Researcher: This site on a bacterial cupin type-2 domain-containing protein mixes nonpolar side chains, strand backbone and charged groups. How does a minibinder cover the greasy parts without leaving the polar ones unpartnered?

The target sequence is MHDNEASATAPLQSFILTLPGPEVPYFPILSPPQSVTMRSGLVTLQMGGSVGEHSTKDNEEILVILEGAGEVEAAGYGRRPVKAGQVVFIPPATVHNVYNTDAAPLRYVFIVARAV

The starting binder, 77 residues long, is EVKKFTLYGNKGFEYEKGDYRYEFVVKDNEILYVVVLNLKTGKEILVIPDQIEDSEEAKKILEFAEKFLKENGFIKQ

Predicted starting complex, target first:
Amino acid sequence: MHDNEASATAPLQSFILTLPGPEVPYFPILSPPQSVTMRSGLVTLQMGGSVGEHSTKDNEEILVILEGAGEVEAAGYGRRPVKAGQVVFIPPATVHNVYNTDAAPLRYVFIVARAV
Amino acid sequence: EVKKFTLYGNKGFEYEKGDYRYEFVVKDNEILYVVVLNLKTGKEILVIPDQIEDSEEAKKILEFAEKFLKENGFIKQ
Repeated sequence: MHDNEASATAPLQSFILTLPGPEVPYFPILSPPQSVTMRSGLVTLQMGGSVGEHSTKDNEEILVILEGAGEVEAAGYGRRPVKAGQVVFIPPATVHNVYNTDAAPLRYVFIVARAV
Repeated sequence: EVKKFTLYGNKGFEYEKGDYRYEFVVKDNEILYVVVLNLKTGKEILVIPDQIEDSEEAKKILEFAEKFLKENGFIKQ
């Protein structure tokens, strides 16, 4: 029996993950078929780093800022500071970018879900 | 010259050319991410394939990464 058949008909499973330290630039947390629609990952940006411009497209997105400080730039909103303890919402069809403007690593979890 | 490493169970490859250092990390024969460091400015970009569809710069980085990794046998064609 192979995973294909389980994915088609089996219930999705709950799980707990321990997030890695700041030496890991990107750690995937969740994506289909482990989930129905949601995608999530942990991003760690070093000083001067960014993820580059990209769009949410048909999805909506939140960022949960875990450590450090930086800036989020989003179409129609501008470039605004963020820091640990804050949550950012980015609506569909929004080009955005995340920058680490501080010396310490900027670490955040993104969660993307289909909106349309 | 390509330096090989492992990070959190994934295969990594480091390559320098000109003013740039590339770190390619591969999981299950696919690019998980690429880090491009500008050695002159100290600035870097973290390129995650699932997040790049609207950036021409990131598309070029991924095209280069895919070609480079395939040509060196680090991922399958």

Modeller: We can follow that through mutants, each made from the best design so far and compared with it. All structures and outcomes here are model predictions, untested by experiment.

Researcher: Is the binder's L46V mutant predicted to bind less or more avidly than the starting design?

Modeller: Far less avidly. L46, in the binder's fifth strand, rests against target P25 and L45 and makes a backbone hydrogen bond with target S50. Valine keeps the bond and the L45 contact but loses P25, probably because it is too short to reach both.

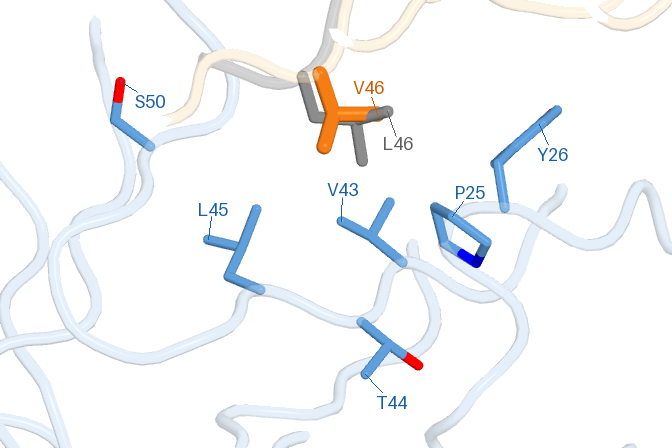
Binder L46V near target P25, L45 and S50, with the old side chain gray, the new one orange and target residues blue. These views use one predicted model apiece and draw its polar contacts as dashes; the text goes by what most predictions agree on, which may be fewer bonds.

Researcher: Which better describes S55N in the predictions, a stronger binder or a weaker one?

Modeller: A stronger one, so it is carried forward. In this binder loop, serine only grazes target E53, whereas asparagine's longer amide lies against it and hydrogen-bonds to its backbone. The binder's own E53 also gains a backbone bond with target S55, so the loop seems better anchored.

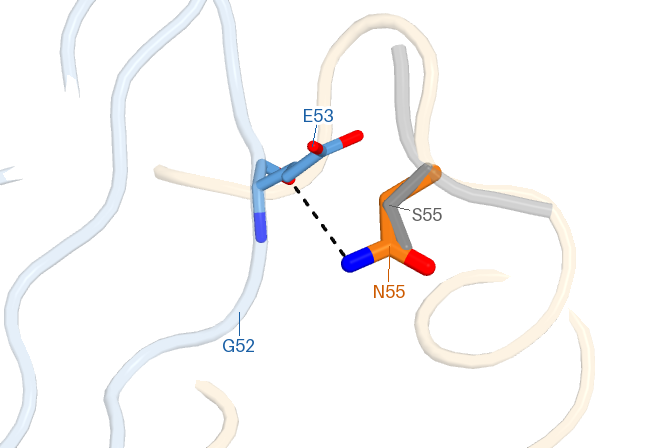
Binder S55N beside target G52 and E53.

Researcher: Does Q51N compromise predicted binding relative to the best design so far?

Modeller: No, it matches it, and Q51 stays. Both amides at this loop position touch target H54. The bond to target S55's backbone passes from binder E53 to D54, apparently an even trade.

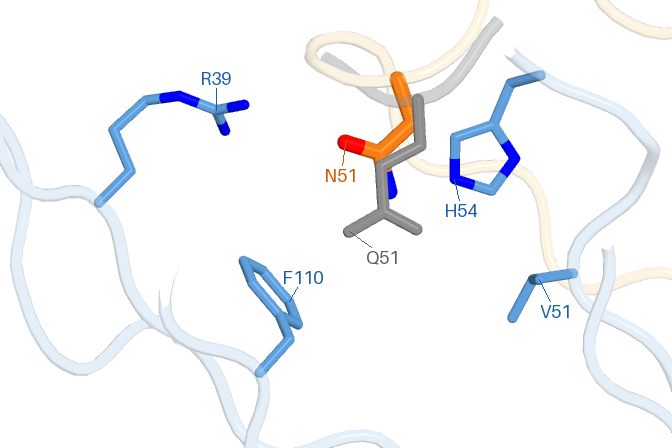
Binder Q51N among target R39, V51, H54 and F110.

Researcher: Is L46S expected to bind less or more avidly?

Modeller: Far less avidly, and the mutant cannot be placed reliably on the target. A small, polar serine presumably cannot replace leucine's nonpolar cover over target P25 and L45.

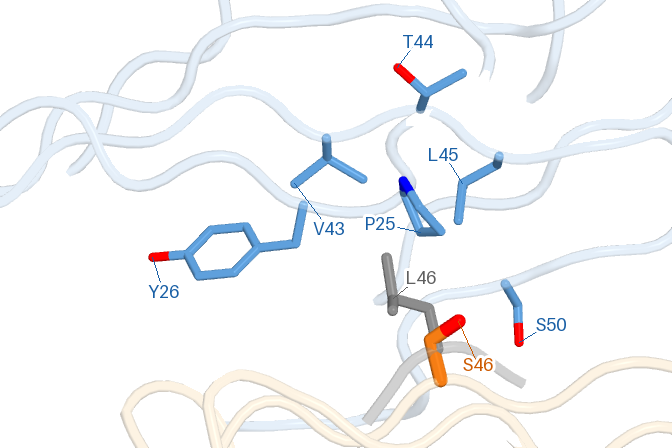
Binder L46S laid onto the earlier design's pose, near target P25, L45 and S50.

Researcher: Do Y33G, E44D and Q51V together make a stronger or a weaker binder in the model?

Modeller: A weaker one, with a shifted pose. Y33, in the fourth strand, covers target P25 and Y26, while glycine only brushes Y26. Aspartate at 44, in the fifth strand, loses the backbone bonds to target G48 and S50, and valine at 51 exchanges target H54 for R39 and F110. No single substitution can take the blame.

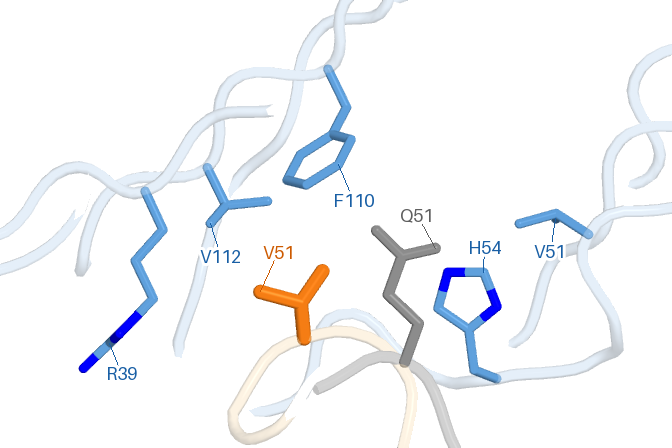
Binder Q51V near target R39, H54 and F110.

Researcher: Does combining L7M, L32F and E53P compromise predicted binding?

Modeller: Yes, severely. Methionine in the first strand still meets target V24, and phenylalanine in the fourth still meets Y26 and P28. Proline, which has no backbone NH, loses the bond to target S55 and the contact with K57. The salt bridge from binder D50 to target R39 goes too. Proline is a plausible culprit, but it is not isolated.

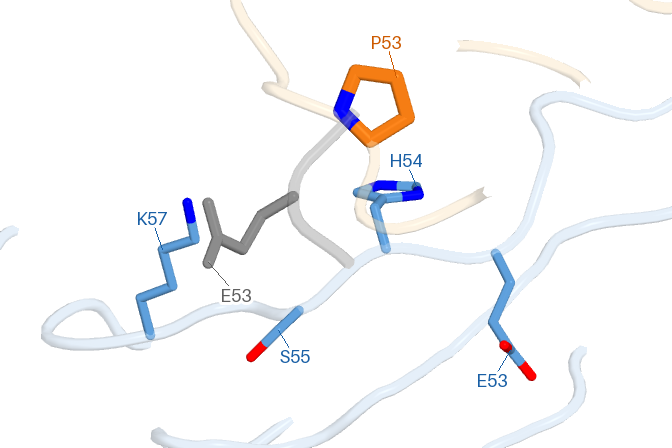
Binder E53P beside target E53, H54, S55 and K57.

Researcher: Is E1M modelled as binding less or more avidly?

Modeller: More avidly, and it is kept. Neither residue at the binder's N-terminus has a lasting target contact. Binder Q51 moves from target H54 to F110 and I52 gains target G52, while the R39 salt bridge and the backbone bond to target S55 disappear. These contacts do not clearly explain the gain.

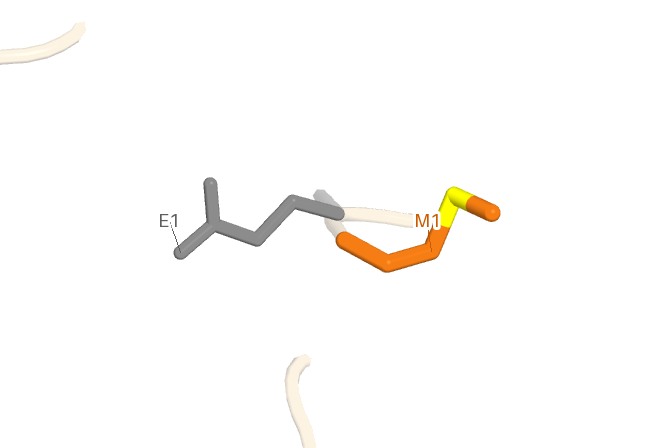
Binder E1M, with no target residue close enough to draw.

Researcher: With L32E, L46P and I48V, is the prediction stronger or weaker binding?

Modeller: Much weaker, with no dependable placement. Glutamate puts a charge where leucine met target Y26 and P28, proline removes a backbone NH from the strand that pairs with target S50, and valine shortens a loop residue touching target Y26. Any of them could contribute.

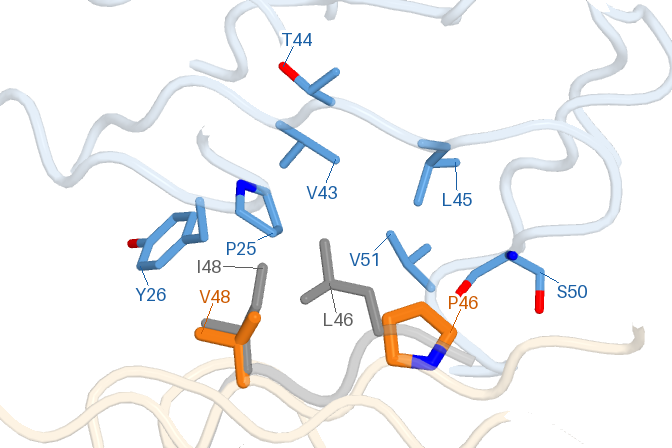
Binder L46P and I48V laid onto the earlier design's pose, near target P25, Y26, L45 and S50.

Researcher: Does E44D alone compromise predicted binding?

Modeller: Yes, it does. The backbone bond to target S50 survives, but the one to G48 is lost, as is binder I52's contact with target G52. Regaining the R39 salt bridge and other loop contacts does not compensate. Aspartate generally favors strands less than glutamate does, which may loosen the pairing.

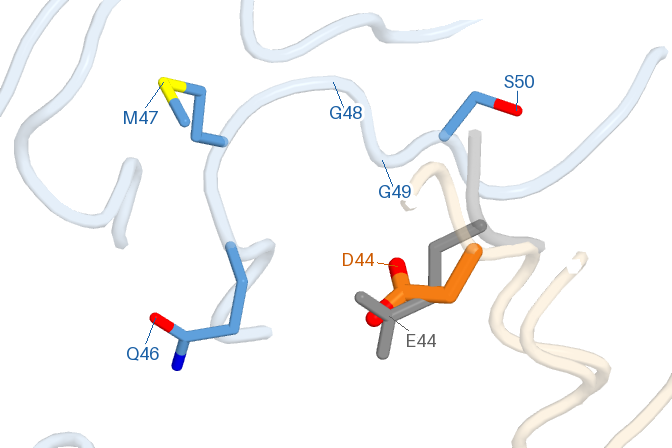
Binder E44D beside target Q46, G48 and S50.

Researcher: Is the mutant with Y8N, N29D and I45L expected to bind less or more avidly?

Modeller: More avidly, and all three substitutions are carried forward. Loop residue 8 gives up target P20 and F27 and touches V24, while neighboring binder L7 gains target E23. Residue 45, in the fifth strand, switches from target G52 to V51, a nonpolar partner suited to leucine. Loop residue 29 has no persistent contact either way. The credit cannot be divided.

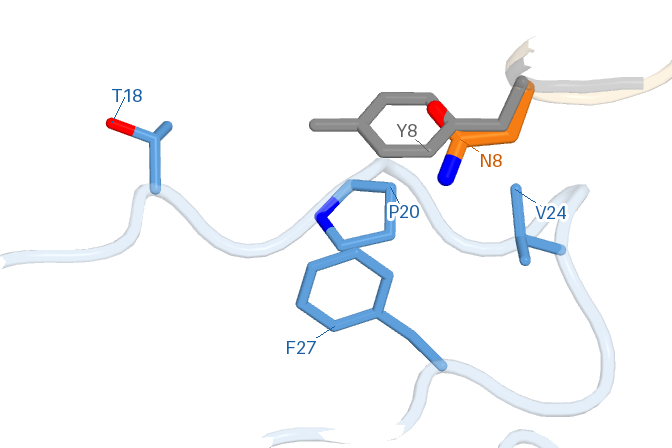
Binder Y8N near target P20, V24 and F27.

Researcher: Do L32S, I48L and I52L give a stronger or a weaker predicted binder?

Modeller: A weaker one. Serine loses target P28 and scarcely reaches Y26. In the loop, L48 keeps target Y26, and L52 keeps H54 but loses G52. Binder E44's bond to target G48 also goes. Less nonpolar cover at 32 is a reasonable suspect, though not separable from the rest.

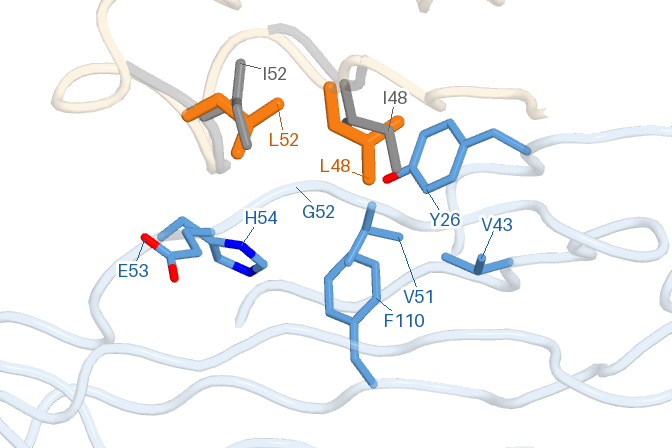
Binder I52L and I48L near target Y26, G52 and H54.

Researcher: Does E44K compromise binding in the model?

Modeller: No, it is level with the best design so far, which stays unchanged. Both backbone bonds, to target G48 and S50, survive the charge reversal, suggesting that the main chain does the work here.

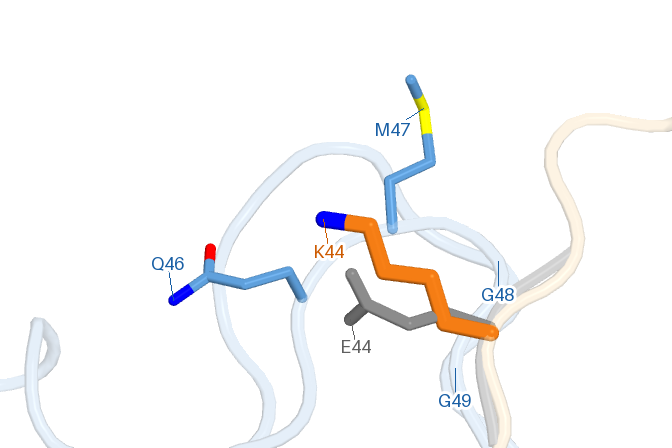
Binder E44K beside target Q46, M47, G48 and G49.

Researcher: Is L7M alone predicted to bind less or more avidly?

Modeller: About equally avidly, so leucine stays. Methionine, also nonpolar, keeps target E23 and V24 and reaches P25, with no evident benefit.

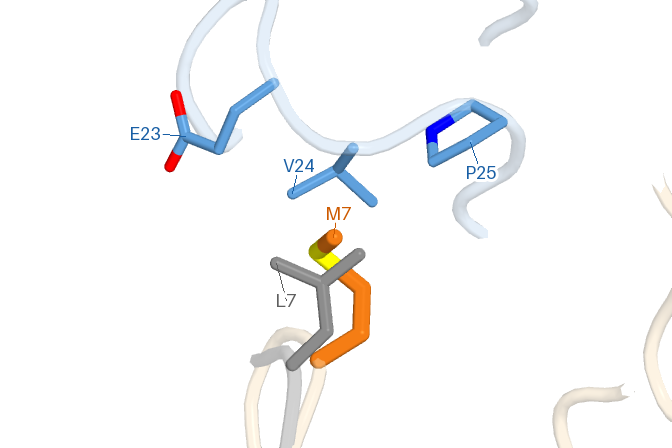
Binder L7M beside target E23, V24 and P25.

Researcher: Is D50E a stronger or a weaker binder in the predictions?

Modeller: Neither, and it is not adopted. Aspartate in this loop now only skims target R39, and the longer glutamate skims R39 and Y26 without forming a salt bridge.

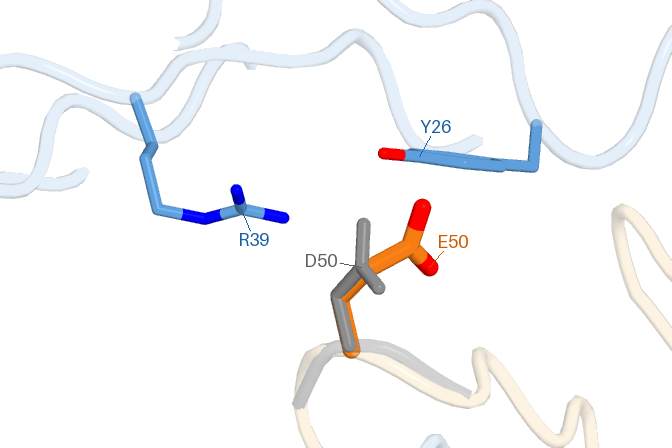
Binder D50E near target Y26 and R39.

Researcher: Do L32I, E44R and E53D together compromise predicted binding?

Modeller: No, they match the best design so far without replacing it. Isoleucine keeps target Y26 and P28, and aspartate keeps the salt bridge that binder E53 now makes with target K57. Arginine retains both backbone bonds, leans on target Q46 and hydrogen-bonds to M47's backbone. Binder D50 regains its bridge to target R39, yet the extra contacts bring no net gain.

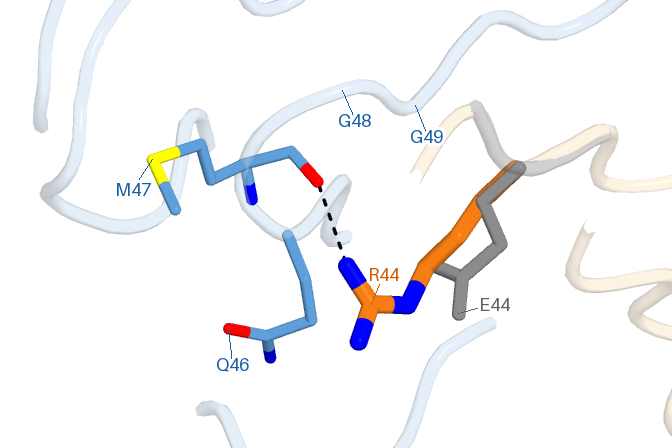
Binder E44R beside target Q46, M47, G48 and G49.

Researcher: Is L7H expected to bind less or more avidly?

Modeller: Less avidly. Histidine keeps target E23 and V24 and even adds a hydrogen bond to E23's backbone, so lost contacts are not the explanation. A polar ring may suit V24 less well than leucine or methionine does.

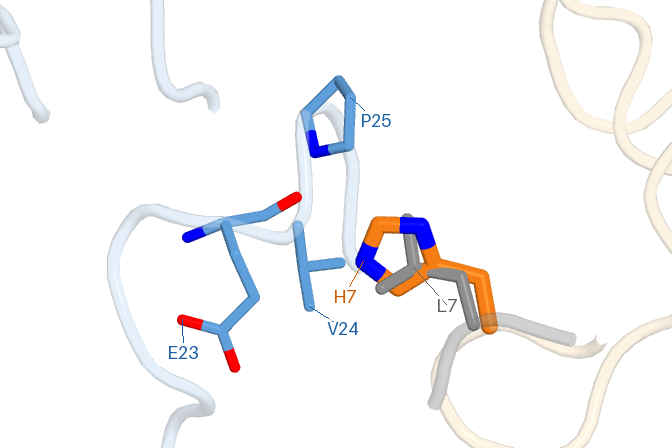
Binder L7H beside target E23, V24 and P25.

Researcher: Does L32Y come out as a stronger or a weaker predicted binder?

Modeller: A weaker one. Tyrosine touches target P28 but loses Y26. Its long, hydroxyl-tipped ring perhaps cannot settle against both as leucine does.

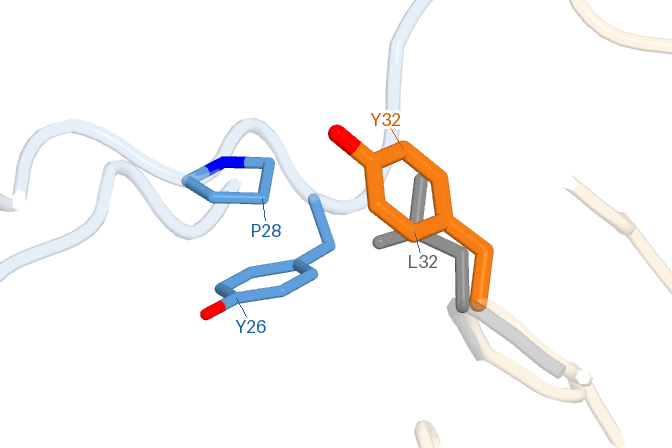
Binder L32Y beside target Y26 and P28.

Researcher: Does E44Y compromise modelled binding?

Modeller: No, it holds even, and E44 stays. Tyrosine preserves both backbone bonds, lies along target Q46, G48 and G49, and hydrogen-bonds to Q46's backbone, while binder V35 loses target P25. Again, the backbone pairing seems to matter more than added side-chain contacts.

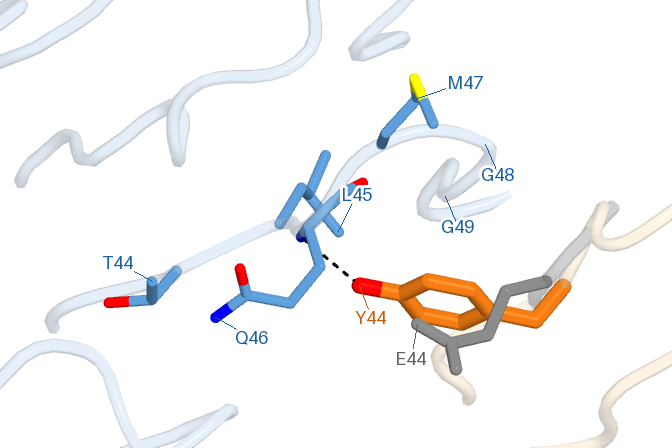
Binder E44Y beside target Q46, G48 and G49.

Researcher: Is Q51M predicted to bind less or more avidly?

Modeller: Equally avidly, so it is not kept. Methionine retains target F110 and adds H54, but nonpolar contact with both rings offers no apparent advantage over glutamine.

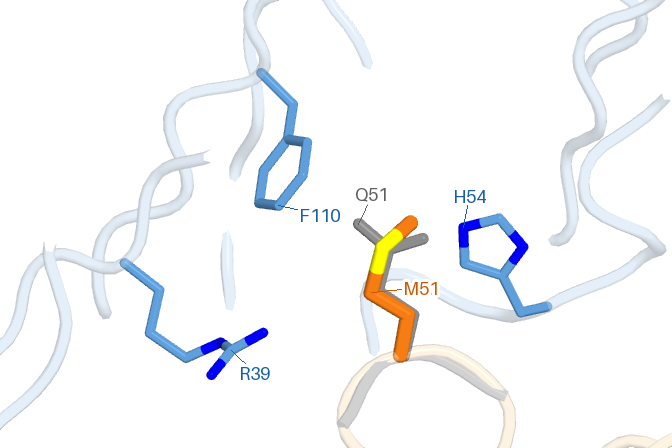
Binder Q51M near target R39, H54 and F110.

Researcher: Which design is best overall?

Modeller: The one carrying E1M, Y8N, N29D, I45L and S55N, which is predicted to bind far better than the start, with a confidently modelled interface.

Its sequence is MVKKFTLNGNKGFEYEKGDYRYEFVVKDDEILYVVVLNLKTGKELLVIPDQIEDNEEAKKILEFAEKFLKENGFIKQ

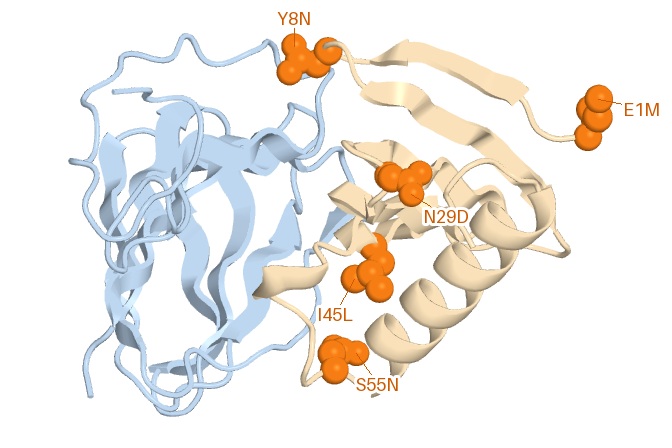
The final complex, with the target pale blue, the binder pale orange and side chains that differ from the start as orange spheres.

Researcher: What does this target want from a binder?

Modeller: The predictions favor a nonpolar surface over target V24 to P28, beside a strand paired with target G48 and S50. Binder L46 serves both roles, and shrinking it to valine or serine is very costly. They favor leucine, or possibly isoleucine, at 32 and leucine or methionine at 7, with binder Y33, V35 and I48 completing that surface and L45 meeting target V51. Position 44 accepts glutamate, lysine or tyrosine, all of which keep both backbone bonds.

In the binder's loop, they favor asparagine at 55 to bond with target E53's backbone. An acid at 53 pairs with target K57, while 50 and 51 tolerate the single substitutions tried. Methionine at 1 helps for unclear reasons.

The predictions argue against aspartate at 44, histidine at 7 and tyrosine at 32. Proline at 46 or 53, glycine at 33, and serine or glutamate at 32 also look risky, though they appear only in combinations.